The target is an outer membrane lipoprotein-sorting protein from Treponema.

Target sequence: MKITKIMAAAAALALGMPLFADEAYDIMKKSTTLKAPDFTISEMHLDSIEKNGSVDHQIMQQYGNRTNGLINTVFDFKVSSTNKGTRVLQMEKTNKDDDRWIYLPSLKTTRRIPTSDRYKSFVGCEFTYNDMSIRNVDLDTHVLLSENESVTIDGNQFGGKWGKTTYSCWKIDSTPATPQAKKTVEYSHRISYIDKNTYLPVRTEFYDKKDKTKLIKTQLIEKIEIVKGVTGIEYPLRRSAIMINELTGRSARVYVGDFTWDKPLSDGYFTQNWLMTGKAK

Starting minibinder sequence: MSNKFSNEFYFSFESQVMMALRIIQELEAQLIAEEIQEEHYEELIESMDDEEKLEELVEEYIEENGYDEDYLDLVVDVFEEWFEELEEEEEQ

Backbone model:
Amino acid sequence: MKITKIMAAAAALALGMPLFADEAYDIMKKSTTLKAPDFTISEMHLDSIEKNGSVDHQIMQQYGNRTNGLINTVFDFKVSSTNKGTRVLQMEKTNKDDDRWIYLPSLKTTRRIPTSDRYKSFVGCEFTYNDMSIRNVDLDTHVLLSENESVTIDGNQFGGKWGKTTYSCWKIDSTPATPQAKKTVEYSHRISYIDKNTYLPVRTEFYDKKDKTKLIKTQLIEKIEIVKGVTGIEYPLRRSAIMINELTGRSARVYVGDFTWDKPLSDGYFTQNWLMTGKAK
Amino acid sequence: MSNKFSNEFYFSFESQVMMALRIIQELEAQLIAEEIQEEHYEELIESMDDEEKLEELVEEYIEENGYDEDYLDLVVDVFEEWFEELEEEEEQ
Repeated sequence: MKITKIMAAAAALALGMPLFADEAYDIMKKSTTLKAPDFTISEMHLDSIEKNGSVDHQIMQQYGNRTNGLINTVFDFKVSSTNKGTRVLQMEKTNKDDDRWIYLPSLKTTRRIPTSDRYKSFVGCEFTYNDMSIRNVDLDTHVLLSENESVTIDGNQFGGKWGKTTYSCWKIDSTPATPQAKKTVEYSHRISYIDKNTYLPVRTEFYDKKDKTKLIKTQLIEKIEIVKGVTGIEYPLRRSAIMINELTGRSARVYVGDFTWDKPLSDGYFTQNWLMTGKAK
Repeated sequence: MSNKFSNEFYFSFESQVMMALRIIQELEAQLIAEEIQEEHYEELIESMDDEEKLEELVEEYIEENGYDEDYLDLVVDVFEEWFEELEEEEEQ
């Protein structure tokens, strides 16, 4: 398909046609609406990897639930050179900013952190608030570059242990659709390689805002596993994922250790008492 | 409004970890700003309408006290928010 890819997608949307011809949009929409567990207990590992290969390793215990469609998440930093004993709580609210709290073990106190919307204007942070949220598929125009792209992910390439896997993917170029949408990101466009079996983006390339051919960061899923919650529901787990900053040579890997999903949690995890003590009672 | 996509948010654990670290960084920037307010109050007030002067104050403090230079923009943003809150209180 060599015809004007952006024009074809825009024409289909403008006419209100059945979107069978906008395959890229349908793929990206499905990739962003995958089923998730209502209750999570997860041991989260973070490797912060310097250009010279030095690794700073952190372990966080995560607990999460969904109540009335609203997500609550807590983190307890178990192993960290800088954050050990720190606890973080975020609670989603209806028609309000999220409620965010932190416990500082050095001060033995909790502190409320105002909504992150005020901090979207931070310059120089590798991650923006928008990078931490699922991007609405409608903010971008999506163009299918290849129906069949063979993508090999070497889960050992960056010091991991996950082996090599080859995926059959769709290759999709996503570009902010409006001038306003362009202001919300630090890149000009992304290229996503969506695994046909799981709809997960096994590789995502981010390109510079001024030089659309300059790669600035790459995200890889180093390992996908199909896992079961305690109720038997299966989920495609991103067992290990790495973000590589192509400008600095730094990278960050997040991987999941032990986990239990779909097991109901005490509400006591999502409280000031848990923040202060680490106990849900 | 909220950017809540509950299904993908759970499956993107890397995003959740980065969110937690960002919350910690925002707190650290607030603490640095409080130190500057306590130690350099007059100079801070002189900087309310001069962003270049504010950046110089914050940058010098960060360098002298051994904080990571990446905190410069975060701390400046904290002060800009505080200045906006003061202006809103005057309007009431």

All structures and binding outcomes described here are computational predictions, not measurements.

The first variant combines p.Phe11Ala and p.Ala20Gln, and it ranks far lower than the starting design. Originally, the binder's Phe11, in helix 1, rests against target Lys35 and Ala36, while Ala20, in helix 2, meets target Phe75. After the substitutions, no reliable bound arrangement emerges. Losing an aromatic ring could be costly, as could pushing a longer, polar side chain against Phe75, but the pair cannot tell us which matters. The starting design stays.

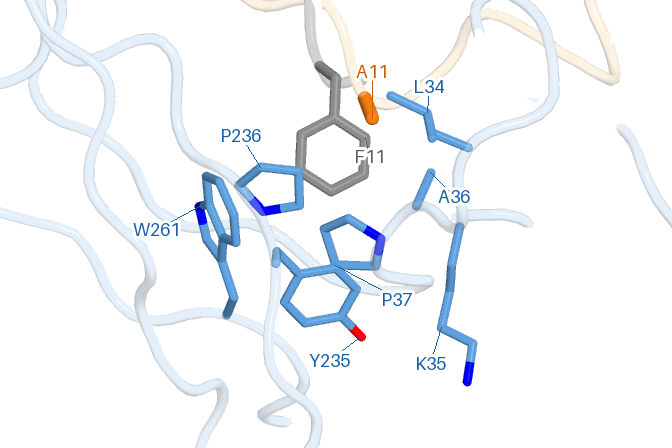
The p.Phe11Ala site near target Lys35, Ala36 and Trp261, with the old side chain in gray, the new one in orange and target residues in blue. Each close-up shows one of several predicted models, with close polar atoms joined by dashes; the text goes by what most predictions agree on, which may be fewer bonds.

With p.Phe13Pro and p.Gln25Met, both in helix 2, the design ranks higher. Phe13 lay against target Met44, Leu237 and Trp261; the smaller proline keeps Met44 and reaches Val256. Gln25 had no consistent partner, whereas methionine finds target Phe122, a natural match for a flexible, nonpolar chain. The binder also shifts, gaining a hydrogen bond from its Gln16 to target Gln62 while its Met18 leaves target Leu46. Either substitution could drive the gain, and both are carried forward.

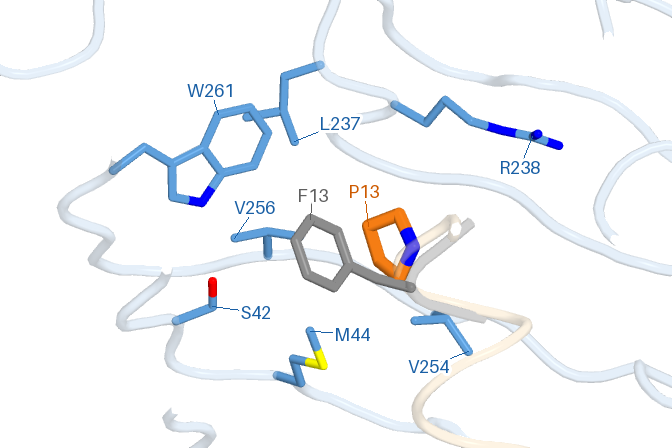
The p.Phe13Pro site with target Met44, Leu237, Val256 and Trp261.

Next come p.Glu26Asp and p.Asp70Gly, which together rank higher than the best design so far. In helix 2, the shorter Asp26 preserves the salt bridge to target Arg100 but gives up contact with Ile113 in this model. Position 70, in helix 5, only grazes target Val123 before and after, yet the binder's nearby Asp68 and Tyr71 now settle against that valine. Glycine may let this stretch adjust, though its effect is not isolated. Both substitutions are kept.

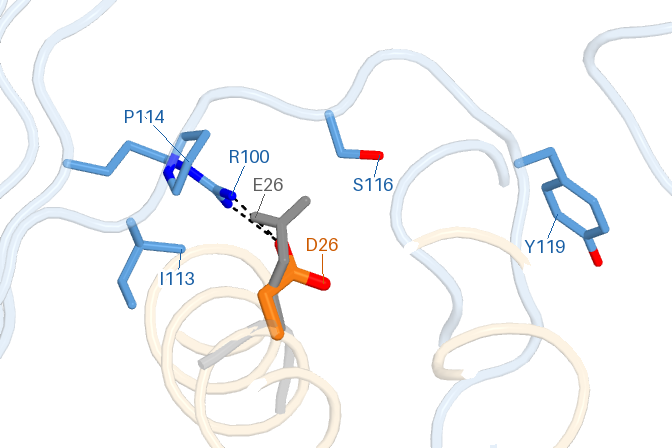
The p.Glu26Asp site with target Arg100 and Ile113.

Pairing p.Phe11Val with p.Val17Met gives a variant that ranks lower. Phe11, by now against target Ala36, Pro37 and Trp261, becomes a valine that sits by Ile71 and Ile134 instead. In helix 2, Met17 retains valine's contacts with target Leu46, Met60 and Val254 but trades Met44 for Phe75. The binder moves, and its Glu14 loses both a hydrogen bond to target Gln219 and a salt bridge to Arg238. Those losses may explain the drop, whichever substitution causes them. Neither is adopted.

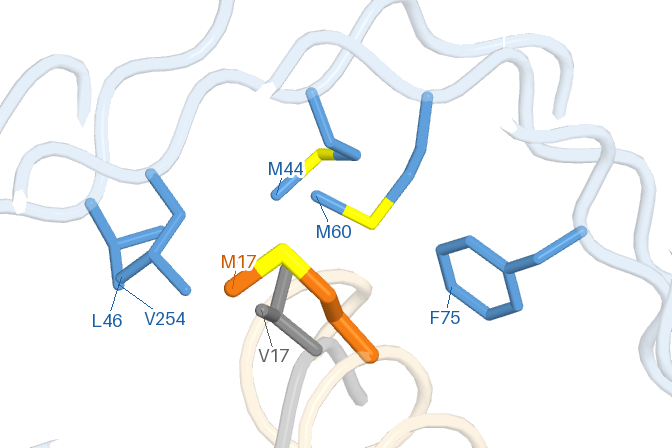
The p.Val17Met site among target Met44, Leu46, Met60, Phe75 and Val254.

On its own, p.Leu27Ala ranks higher. This helix 2 leucine touched target Ile102, Leu104, Arg111 and Ile113. Alanine keeps only the isoleucines, while the binder's Ile24 gains contact with Ile102. A plausible reading is that leucine crowds this spot and a methyl group lets the helix sit more comfortably. The Ala27 variant becomes the best design so far.

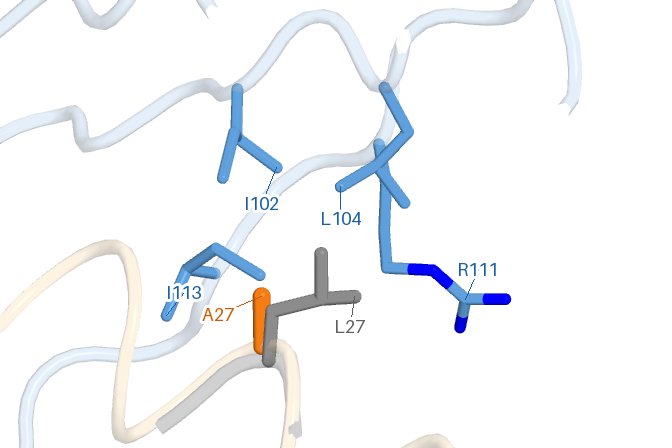
The p.Leu27Ala site with target Ile102, Leu104, Arg111 and Ile113.

The substitution p.Tyr10Met leaves the ranking essentially unchanged. Methionine holds tyrosine's helix 1 contacts with target Ala36 and Ile71 and adds Pro37, suggesting that this surface accepts a nonpolar chain as readily as a ring. Tyr10 stays.

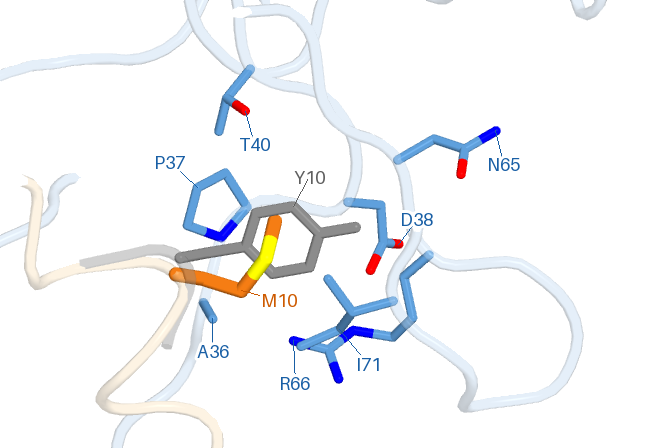
The p.Tyr10Met site with target Ala36, Pro37 and Ile71.

In helix 5, p.Tyr71Phe plus p.Glu81Lys ranks about level with the best design so far. The binder's residue 71 leans on target Val123 with or without its hydroxyl, so the ring seems sufficient. Glu81 had no lasting target contact, and lysine adds a hydrogen bond to the backbone of target Thr115 without evident benefit. The pair is set aside.

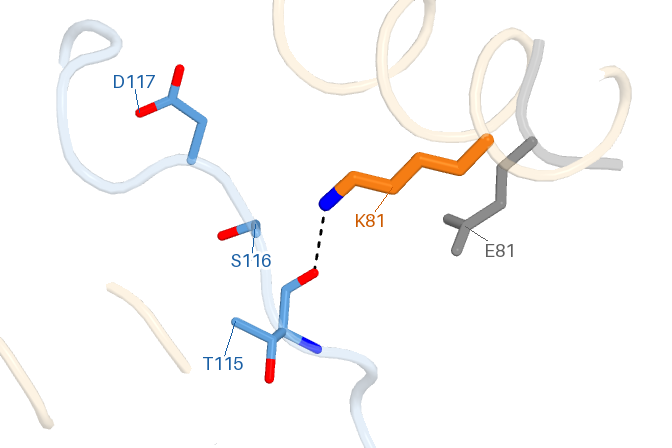
The p.Glu81Lys site beside target Thr115, Ser116 and Asp117.

When p.Tyr10Met is joined by p.Ser15Leu, the rank hardly moves. Met10 again covers target Ala36 and Ile71, this time with Asn65. Ser15, in helix 2, merely brushed target Met132 and Ser133, while leucine makes fuller, nonpolar contact with Met132 and Ile134. The binder's Pro13 loses touch with target Arg238, which might offset that. Neither substitution is kept.

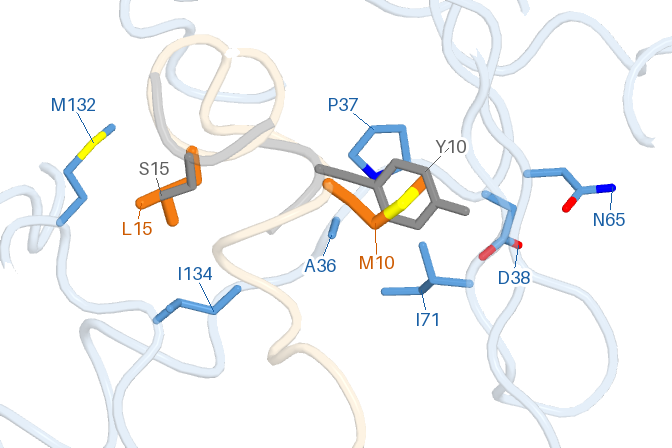
The p.Tyr10Met and p.Ser15Leu sites with target Ala36, Asn65, Ile71, Met132 and Ile134.

A variant carrying p.Glu8Gln and p.Met25Phe ranks about the same. In helix 1, neutral Gln8 replaces glutamate's salt bridge to target Arg238 with hydrogen bonds to Arg238 and Ser31. Phe25 stays on target Phe122 but lacks methionine's contact with Val123. The new residues appear to be adequate stand-ins, and the best design so far stands.

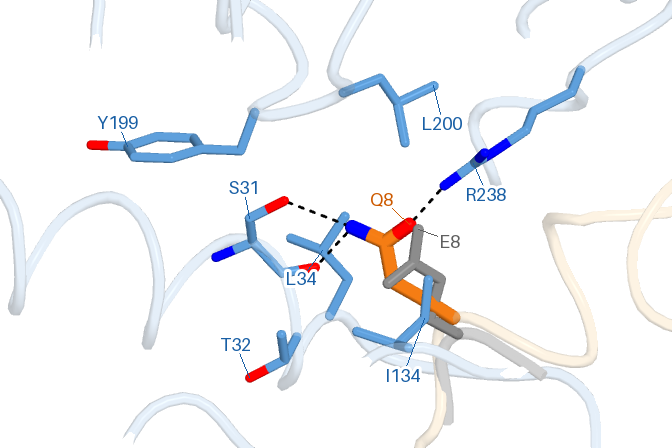
The p.Glu8Gln site with target Ser31, Thr32, Ile134 and Arg238.

Combining p.Ser15Leu with p.Glu81Lys makes no real difference to the rank. Leu15 presses on target Met132 and Ser133, which serine only skimmed, and the previously unengaged position 81 now just reaches target Thr115. The closer contact brings no apparent reward, so both are dropped.

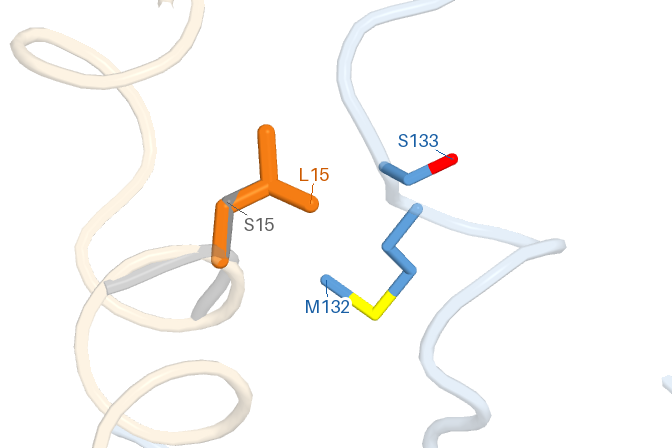
The p.Ser15Leu site beside target Met132 and Ser133.

With p.Ser15Asn and p.Arg22Lys in helix 2, the design ranks neither higher nor lower. The binder repositions, and Asn15 turns serine's glancing contact into hydrogen bonds with the backbone of target Ser133 and Ile134. Residue 22 leaves target Phe122 for Tyr129 and a hydrogen bond to the Arg118 backbone, but its positive charge now lies near target Arg100. Repulsion there may cancel the new bonds. Ser15 and Arg22 remain.

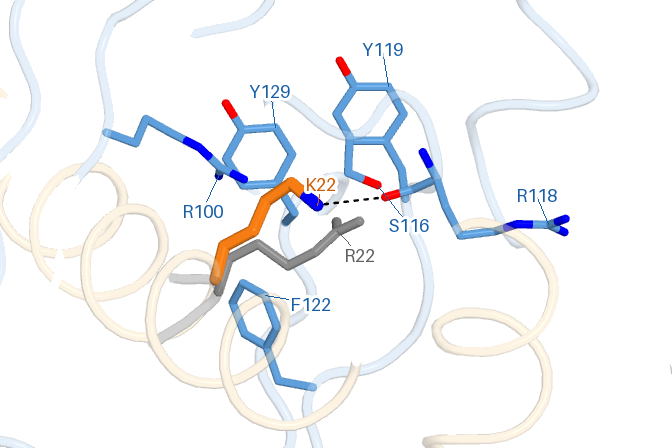
The p.Arg22Lys site with target Arg100, Arg118, Phe122 and Tyr129.

Tested alone, p.Glu81Lys ranks level with the best design so far. Where glutamate had no stable partner, lysine again bonds to the backbone of target Thr115. Its comings and goings across variants suggest a loose, peripheral interaction, and it is not adopted.

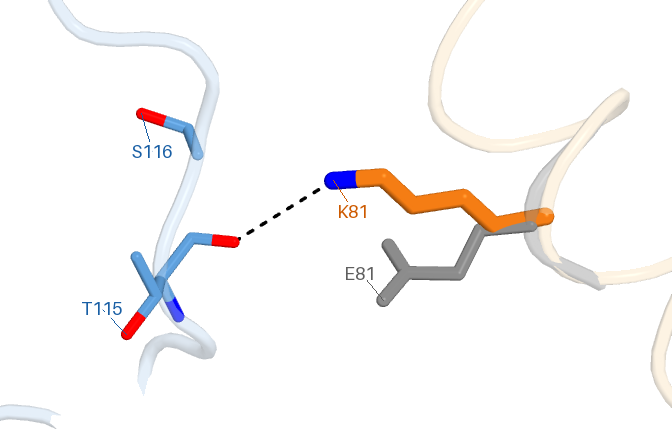
The p.Glu81Lys site near target Thr115 and Ser116.

For p.Ser15Leu with p.Asp73Asn, the ranking is much the same. Leu15 once more lies against target Met132 and Ile134, beyond serine's light touch. The binder's residue 73, in helix 5, has no regular target contact as either acid or amide, which may be why its charge seems unimportant. Nothing is carried forward.

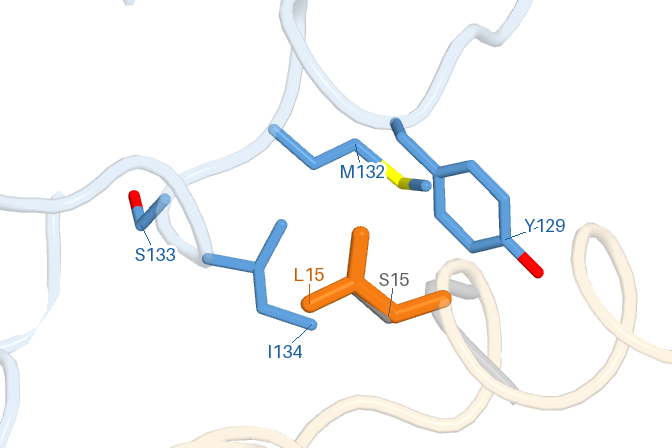
The p.Ser15Leu site with target Met132, Ser133 and Ile134.

The loop substitution p.Ser12Asn has little effect on the rank. Just before helix 2, the larger asparagine rests on target Arg238, which serine scarcely reached. It forms no hydrogen bond there, so the extra contact probably adds little. Ser12 is retained.

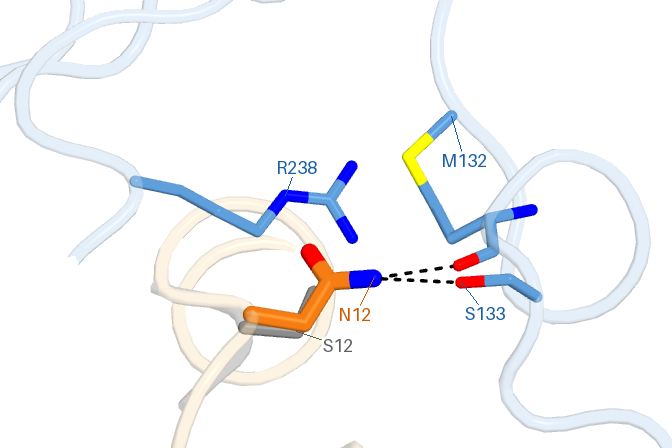
The p.Ser12Asn site with target Met132, Ser133 and Arg238.

Together, p.Phe5Leu and p.Glu8Gln rank on a par with the best design so far. In the binder's N-terminal loop, Leu5 keeps phenylalanine's contacts with target Ile71 and Glu92, and its backbone gains a hydrogen bond to Glu92. Gln8 holds on to target Thr32 but loses Ile134 and the Arg238 salt bridge. That bridge may be dispensable, or the new bond may compensate. The design stays as it is.

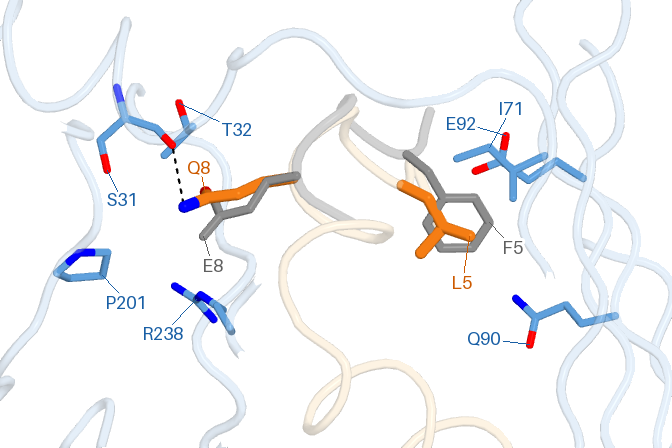
The p.Glu8Gln and p.Phe5Leu sites with target Thr32, Ile71, Glu92 and Arg238.

The variant with p.Lys4Arg and p.Phe11Ile also ranks about the same. As the binder shifts, loop residue 4 swaps a hydrogen bond to the backbone of target Lys93 for one to Tyr129. Ile11 abandons phenylalanine's broad patch, including target Pro37, Tyr235 and Trp261, for Ile71 and Ile134. Valine made a similar move in a lower-ranking variant, so leaving that patch need not be costly in itself. Neither substitution is taken up.

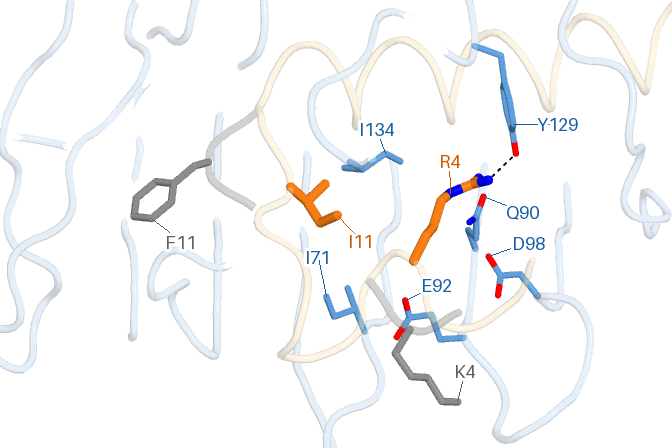
The p.Phe11Ile and p.Lys4Arg sites with target Ile71, Tyr129 and Ile134, the old binder overlaid on the new pose.

The best design overall carries p.Phe13Pro, p.Gln25Met, p.Glu26Asp, p.Leu27Ala and p.Asp70Gly. It ranks far higher than the start, and its interface is predicted with confidence.

Final sequence: MSNKFSNEFYFSPESQVMMALRIIMDAEAQLIAEEIQEEHYEELIESMDDEEKLEELVEEYIEENGYDEGYLDLVVDVFEEWFEELEEEEEQ

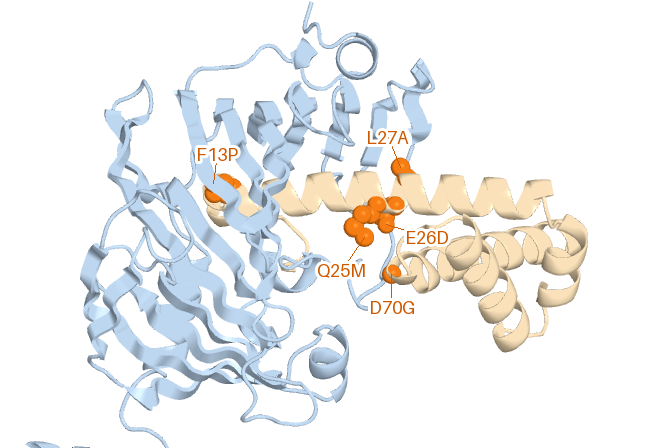
The whole final complex, with the target in pale blue, the binder in pale orange and side chains that differ from the start as orange spheres.

For this target, the predictions favor a largely nonpolar helix 2. The binder's Pro13 and Val17 cover the area around target Met44, while Ala20, Leu21 and Ile24 meet target Phe77. Met18 and Met25 supply flexible, nonpolar chains for target Phe122. Small size appears to suit position 27, where alanine gives the only gain traceable to a single substitution. Acidic residues at binder positions 14, 26 and 34 pair with target Arg238, Arg100 and Arg111, respectively. Outside this helix, the favored design has a large nonpolar residue at 11 and, following Gly70, an aromatic ring at 71 against target Val123.

The predictions argue against leucine at 27, against Ala11 combined with Gln20, and against Val11 combined with Met17, a pairing that disrupts the polar contacts of Glu14. Extra contacts from binder positions 10, 12, 15 and 81 bring no clear improvement in predicted binding.